User: The target is a YopX protein domain-containing protein.

Target sequence: MMPKYRVWDKYTGRIHDVVGFDFIETEVHYENYAEAEALIHARDFKDVELMQSTGLKDKNNNEIYAGDIVEFEDEILEMPDDESVIGTINRAVISIDVVNGIQLKDFMFEGAVSENDYFEYIDIKSFLRYDCEVKGNIFESSHLLEVTE

Starting binder: MEKAVILFVWEAEFDGETYDVVIFKYDGILYMAAYNKKEKEVVTVVPIGSEDADEIGVKVEEDEDGEVTVYAN

Here is the predicted structure of the unmutated complex.
């Protein structure tokens, strides 16, 4: 069974829900909803970025995809440079591969405690389901990972 | 040839034939390959999200348990 995907389409600048792949014509097929009907659009593989579903949902019941930016309270983030700005809120990018499974990468506030040590102690599936909120993704909202001064 | 990192493999049918469709990463680039199970040949290899990817050689192996391995260079 094919995994559930979204794509970021470089041509439209938008994210679309994938309905199929044509591996002969090397195209992704997605629905582009008009008001009264769904239209199937095709886009060459070279012109899209894939976002694989984790099969998991965040605390607001939103499905989580690779490339999503999630927000969470980082209870073990020890060294903010400004308590009034940074606090305990952190953000990271969802990543998936077959070797490592679901991971968080590219943290807004990096540190061994937030990145590696924290997740050695918790179940990633429970963390995503109960403690994380999807705020955007790297294709449309990469600014969410930047520390604002 | 080097062993590539497989992200996903699924079975698909096209025109009455069965394929293994593989999404894999090699040298930092994501690819999709299709392997005809009957003819035992790779029929498609295409990069995803990159126009600059060089053409690569791809070999797909399926073991007796149905597990797929991809090699590329």
């Amino acid at each position: 069974m094919m995994p559930k995907y979204r794509v970021w389409d470089k041509y439209t600048g938008r994210i679309h829900d994938v309905v199929g792949f044509d591996f002969i014509e090397t195209e992704v097929h997605y629905e582009n909803y008009a008001e009264a009907e769904a239209l199937i659009h095709a886009r060459d593989f070279k012109d899209v970025e894939l976002m694989q579903s984790t099969g998991l949902k965040d605390k607001n019941n939103n499905e989580i995809y690779a490339g999503d930016i999630v927000e969470f309270e980082d209870e073990i983030l020890e060294m903010p440079d400004d308590e009034s700005v940074i606090g305990t809120i952190n953000r990271a990018v969802i990543s998936i591969d077959v070797v490592n499974g679901i991971q968080l990468k590219d943290f807004m506030f990096e540190g061994a405690v937030s990145e590696n040590d924290y997740f050695e102690y918790i179940d990633i599936k429970s963390f995503l389901r109960y403690d994380c909120e999807v705020k955007g993704n790297i294709f449309e909202s990469s600014h969410l990972l930047e520390v604002t001064e | 040839m080097e062993k590539a990192v497989i992200l996903f493999v699924w079975e698909a049918e096209f025109d009455g034939e069965t394929y293994d469709v593989v999404i894999f990463k090699y040298d930092g680039i994501l690819y999709m390959a299709a392997y005809n199970k009957k003819e035992k040949e790779v029929v498609t290899v295409v990069p995803i999200g990159s126009e600059d990817a060089d053409e690569i050689g791809v070999k797909v192996e399926e073991d007796e348990d149905g597990e797929v391995t991809v090699y590329a260079n």

Advisor: All structures and binding effects discussed here are computed, not measured.

User: Is predicted binding worse or better with Leu7Gln in the binder?

Advisor: Better. Leu7, on the binder's first strand, only grazes target Ile96, Asp97 and Val98, whereas glutamine hydrogen-bonds to target Tyr5. A polar side chain seems to suit this spot more than a hydrophobic one with little to rest against. This mutant becomes the incumbent, the design to beat.

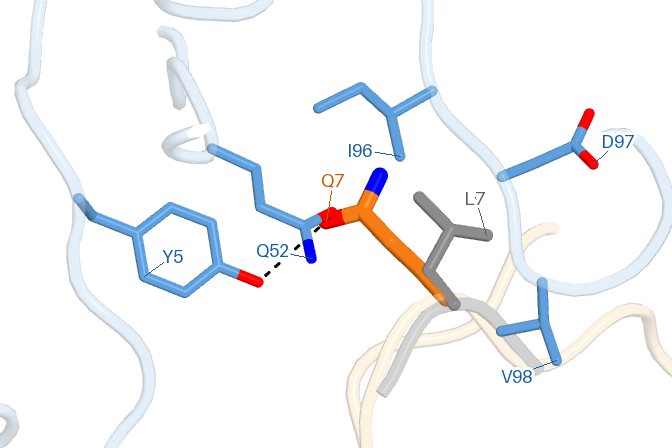
Leu7Gln near target Tyr5, Gln52 and Val98, with the old side chain gray, the new one orange and target residues blue. Dashes in these pictures mark polar contacts in a single prediction; a bond that most other predictions lack is treated as absent in the text.

User: Were the binder to carry Ile48Leu, how would it fare?

Advisor: Likely far worse than the incumbent. Ile48, in a binder loop, nestles against target Phe45 and Leu50; with leucine, no reliable complex is predicted. Both are hydrophobic and equal in size, so the fit probably depends on where the side chain branches.

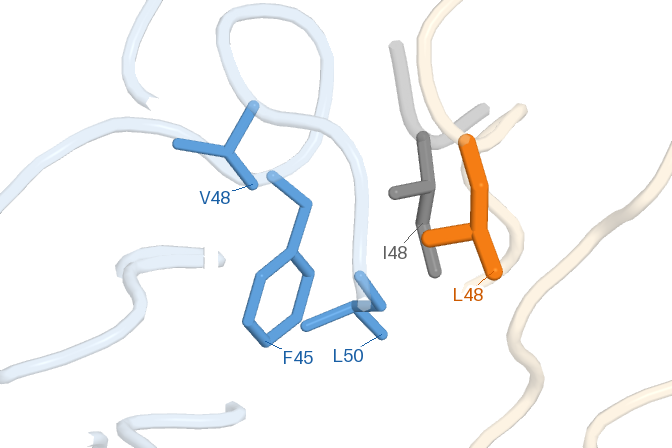
Ile48Leu beside target Phe45, Val48 and Leu50.

User: Does Phe14Gly weaken the binder?

Advisor: Yes, binding is predicted to weaken. Phe14 on the first strand covers target Phe23 and Ile24, while glycine makes no lasting contact. Binder Gln7 and Ile23 also lose hold of target Tyr5. Removing the ring probably costs hydrophobic contact and loosens the strand.

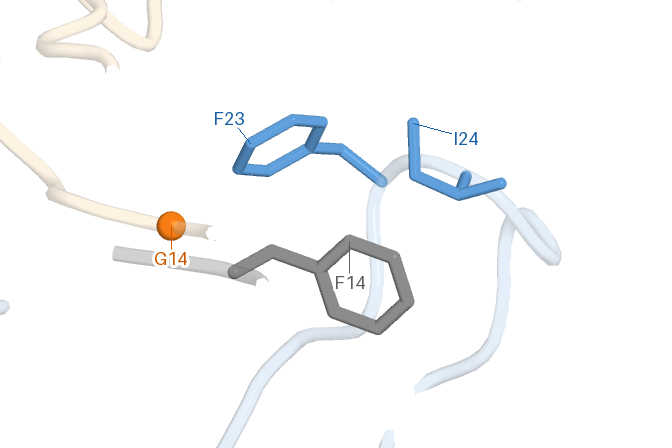
Phe14Gly beside target Phe23 and Ile24.

User: Is binding worse or better with Val46Ala?

Advisor: Better, by prediction. Val46 on the fourth strand touches target Thr26 and Phe45, and alanine keeps only Thr26. The contacts do not explain the gain, though a smaller side chain may let its neighbours settle. The incumbent now carries Leu7Gln and Val46Ala.

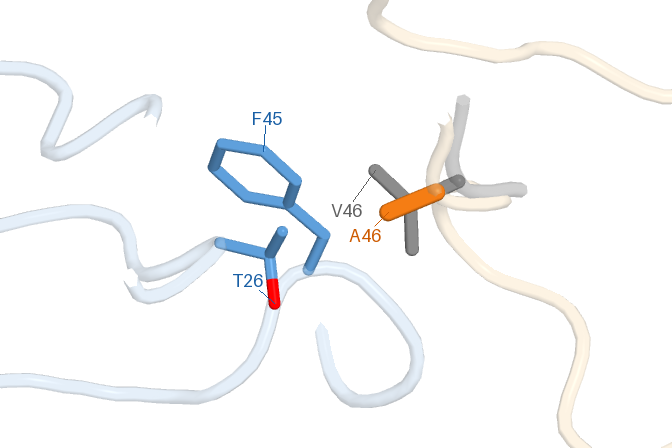
Val46Ala beside target Thr26 and Phe45.

User: How would a Met32Val mutant fare against that incumbent?

Advisor: Likely worse. Met32 reaches from the third strand to target Phe21, Phe23 and Phe45, and valine loses Phe21. Elsewhere, binder Trp10 gains target Phe23 and binder Ile48 gains target Val48, but binder Ala12 and Tyr19 leave Phe23 and the Gln7 hydrogen bond goes. Methionine's flexible length seems to fill this aromatic cluster better.

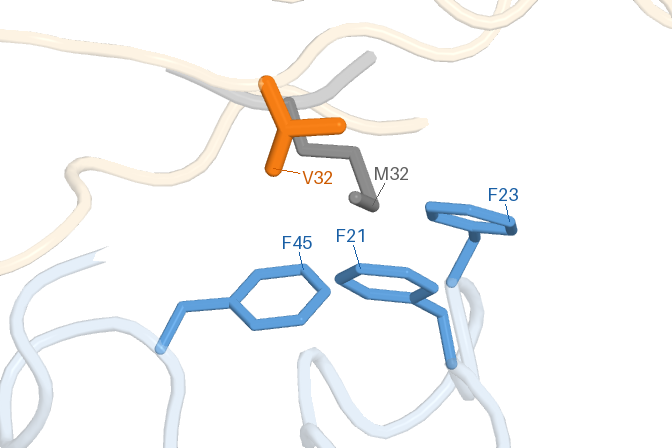
Met32Val among target Phe21, Phe23 and Phe45.

User: Does Ile6Trp make it a weaker binder?

Advisor: Yes, weaker as modelled. Ile6 on the first strand only brushes target Val98. Tryptophan rests against it, but binder Gln7 loses its bond to target Tyr5, and binder Trp10 leaves target Met1. Accommodating the bulky ring may displace the strand.

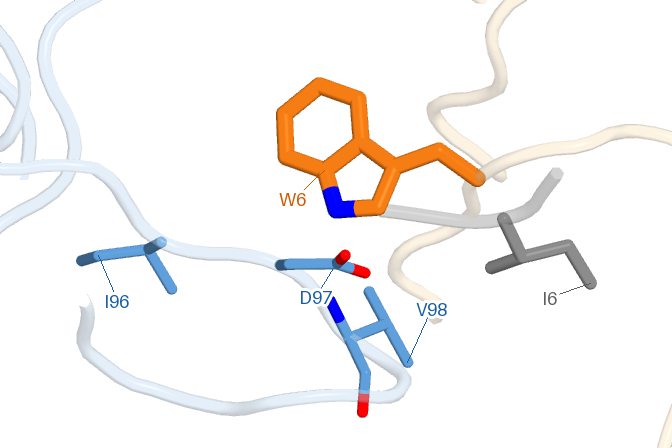
Ile6Trp near target Ile96, Asp97 and Val98, with the old binder laid onto the new pose.

User: Is binding worse or better with Gly49Trp?

Advisor: Far worse, by prediction. The backbone of binder loop residue Gly49 hydrogen-bonds to target Lys10 and to the backbones of target Phe45 and Val48. With tryptophan, the binder finds no convincing placement. Such a close approach probably needs glycine's small size or backbone freedom.

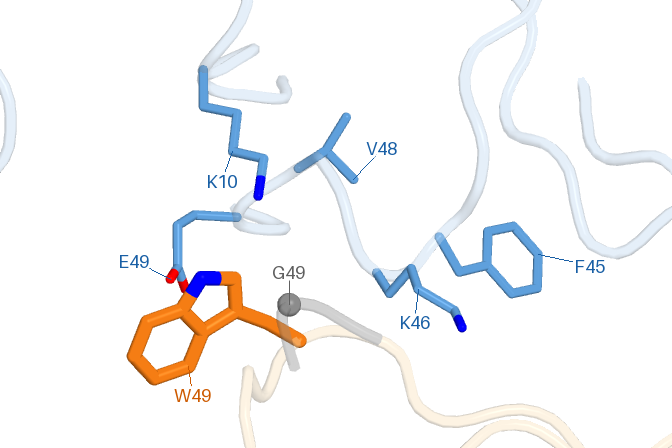
Gly49Trp near target Lys10, Phe45 and Val48.

User: Were the binder to carry Ile48Lys, how would it compare?

Advisor: Likely far worse than the incumbent. Isoleucine's fit against target Phe45 and Leu50 gives way to no dependable binding mode. Burying a charge on that hydrophobic patch is presumably costly, and the leucine mutant suggests that shape matters too.

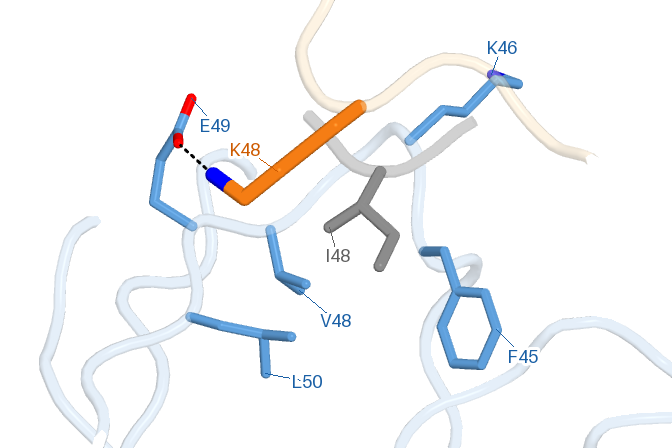
Ile48Lys near target Phe45, Val48 and Leu50.

User: Does Met32Lys weaken binding?

Advisor: Yes, predicted binding is much weaker. Methionine lies among target Phe21, Phe23 and Phe45, while the lysine mutant cannot be placed with confidence. Lysine has the length that valine lacks, but its charged tip probably suits these nonpolar surroundings poorly.

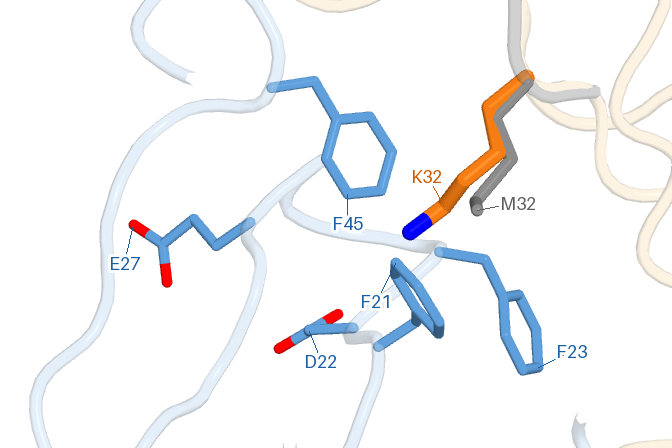
Met32Lys near target Phe21, Phe23 and Phe45, with the mutant laid onto the earlier design's pose.

User: Is Tyr19Arg worse or better for binding?

Advisor: Far worse, as computed. Tyr19 on the second strand leans on target Phe23, whereas arginine finds no stable partner. Binder Trp10 and Ala46 gain contacts, but binder Gln7, Ala12 and Ile48 lose theirs with target Tyr5, Phe23 and Phe45, respectively. The aromatic pairing may help seat the wider interface.

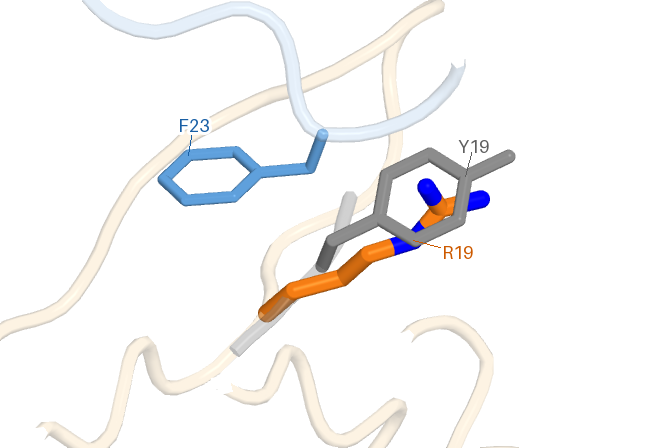
Tyr19Arg beside target Phe23.

User: How would the binder fare with Gln7Glu?

Advisor: Likely on par with the incumbent. Glutamate gives up the hydrogen bond to target Tyr5 and merely skims target Val98. That bond alone therefore seems not to explain glutamine's advantage over leucine; polarity may count for more. Gln7 stays.

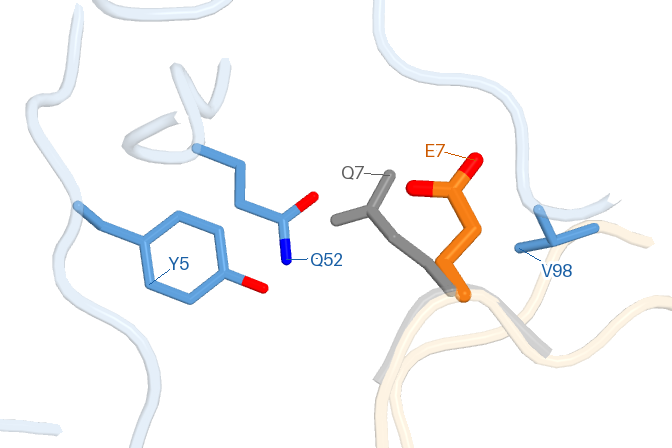
Gln7Glu near target Tyr5, Gln52 and Val98.

User: Does Trp10Ile make the binder weaker?

Advisor: Yes, far weaker in the prediction. Trp10 on the first strand spans target Met1, Met2, Pro3 and Phe21, and isoleucine yields no trustworthy complex. A compact aliphatic side chain probably cannot cover the same surface as the broad indole ring.

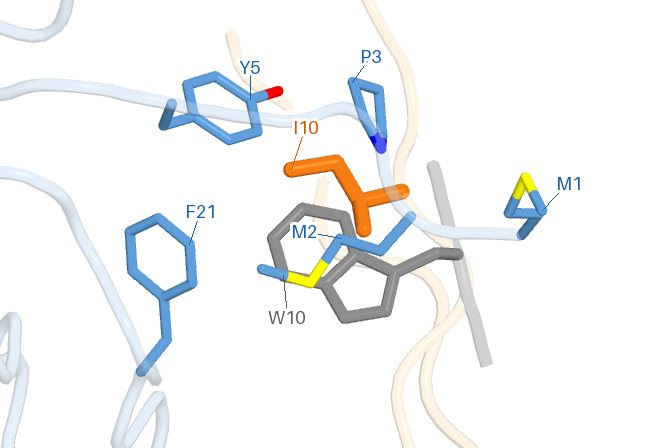
Trp10Ile near target Met1, Met2, Pro3 and Phe21.

User: Is binding worse or better with Thr44Tyr?

Advisor: It is expected to be far worse. Thr44 on the fourth strand sits against target Phe23 and hydrogen-bonds to its backbone; with tyrosine, the bound arrangement is uncertain. Tyrosine also has a hydroxyl, but probably holds it too far out while crowding the site.

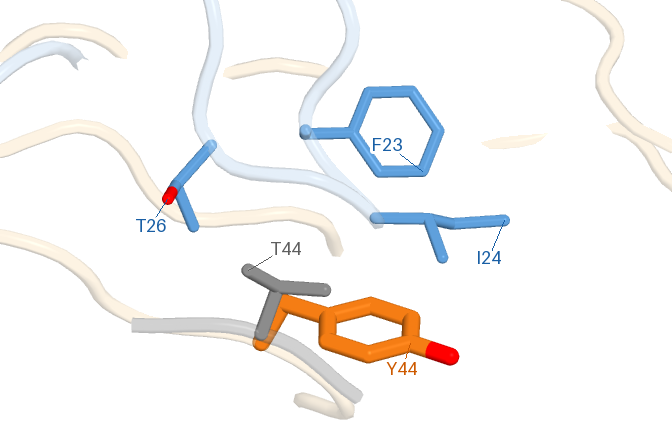
Thr44Tyr near target Phe23, Ile24 and Thr26.

User: Were the binder to carry Phe8Pro, how would it do?

Advisor: Likely far worse than the incumbent. Phe8 on the first strand rests on target Pro3, while proline keeps no consistent contact. Hydrogen bonds from binder Gln7 to target Tyr5 and binder Gly49 to target Lys10 also vanish. With its constrained backbone and no amide hydrogen, proline plausibly distorts the strand.

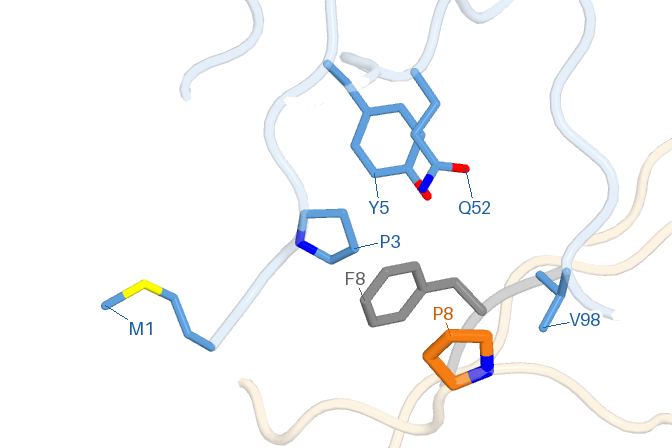
Phe8Pro near target Pro3, Tyr5 and Gln52.

User: Does Glu51Arg weaken the binder?

Advisor: No, predicted binding is about unchanged. Binder loop residue Glu51 hardly reaches target Lys46. Arginine lies against target Tyr11, hydrogen-bonds to it and forms a salt bridge with target Asp47, while binder Pro47 meets Lys46. The cost of desolvating and ordering arginine may cancel these gains. Glu51 stays.

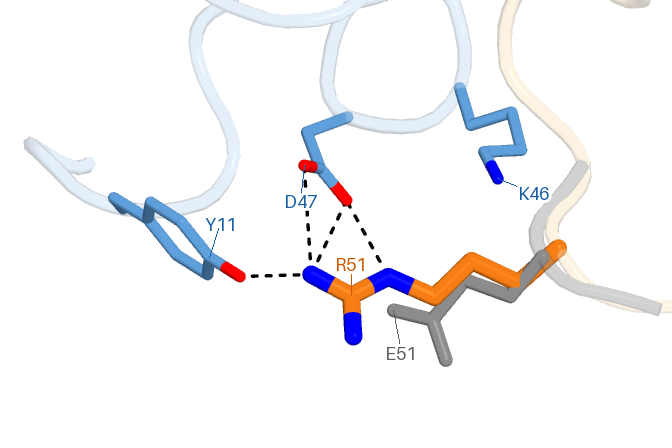
Glu51Arg near target Tyr11, Lys46 and Asp47.

User: Is binding worse or better with Phe8Asp?

Advisor: Better, as modelled. Aspartate keeps phenylalanine's contact with target Pro3, settles against target Tyr5, and hydrogen-bonds to both Tyr5 and target Gln52. Binder Gln7 now touches Gln52 too, and binder Val5 meets target Val98. The carboxylate seems to satisfy polar groups that a phenyl ring cannot. Phe8Asp joins Leu7Gln and Val46Ala in the incumbent.

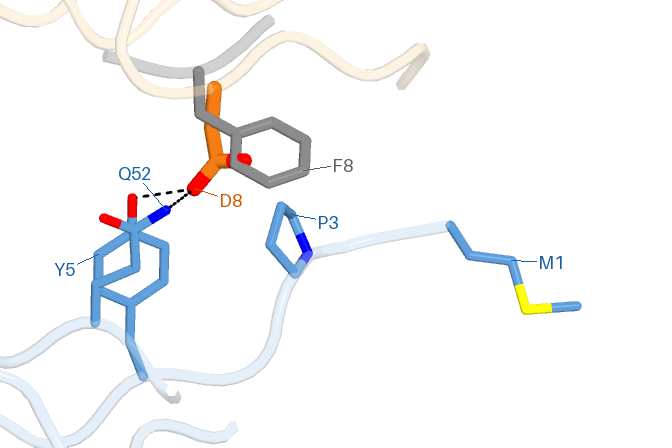
Phe8Asp near target Pro3, Tyr5 and Gln52.

User: With binder Asp8 in place, how would Gln7Glu fare?

Advisor: Likely worse than the incumbent. Gln7 bonds to target Tyr5 and touches target Gln52; glutamate instead makes a backbone hydrogen bond with Gln52. Binder Ile6 and Ile23 gain contacts, but Asp8 loses its bond to Gln52, and binder Val5 and Trp10 leave target Val98 and Met1, respectively. Neighbouring negative charges may be why a previously neutral replacement now hurts.

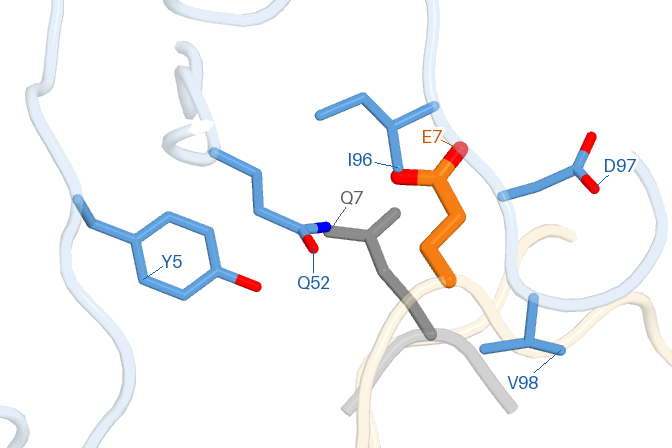
Gln7Glu near target Tyr5, Gln52 and Asp97.

User: Does Ile6Lys make it a weaker binder?

Advisor: No, computed binding is about the same. Either side chain only brushes target Val98, so this peripheral position seems to tolerate a flexible, charged residue more readily than bulky tryptophan. Ile6 stays.

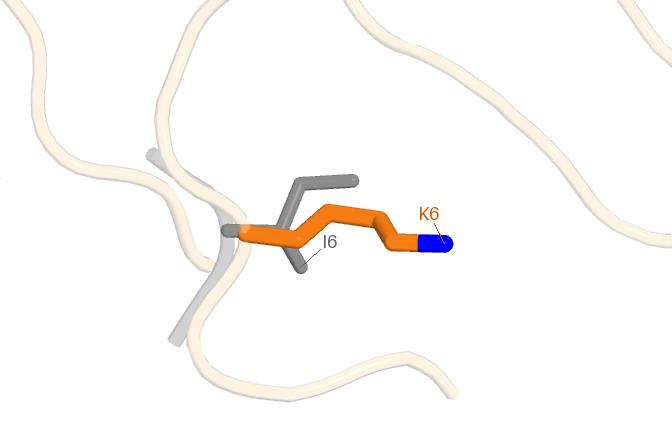
Ile6Lys, with no target residue close enough to be drawn.

User: Which design is best overall?

Advisor: The incumbent with Leu7Gln, Phe8Asp and Val46Ala. It is predicted to bind far better than the starting binder, and its interface is modelled with confidence.

Its sequence: MEKAVIQDVWEAEFDGETYDVVIFKYDGILYMAAYNKKEKEVVTVAPIGSEDADEIGVKVEEDEDGEVTVYAN

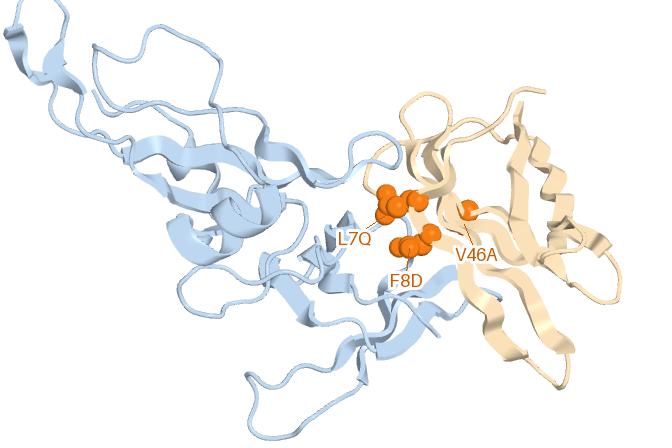
The whole final complex, with the target pale blue, the binder pale orange and side chains that differ from the start as orange spheres.

User: What does this target want from a binder?

Advisor: The predictions favor closely fitted hydrophobic side chains around target Phe21, Phe23 and Phe45. On the binder, that means a broad ring at Trp10, aromatics at Phe14 and Tyr19, a long uncharged chain at Met32 and isoleucine's particular shape at position 48. Small binder residues are favored alongside them: Thr44 and Gly49, which hydrogen-bond to the target's backbone, and alanine at 46. Near target Tyr5 and Gln52, the preference turns polar and is best met by binder Gln7 and Asp8.

The predictions argue against lysine at binder positions 32 and 48, arginine at 19, shrinking 10, 14 or 32, large rings at 6, 44 or 49, proline at 8, and glutamate at 7 beside Asp8. Binder positions 6 and 51 tolerate a positive charge without predicted benefit, even when, as at 51, it brings new contacts.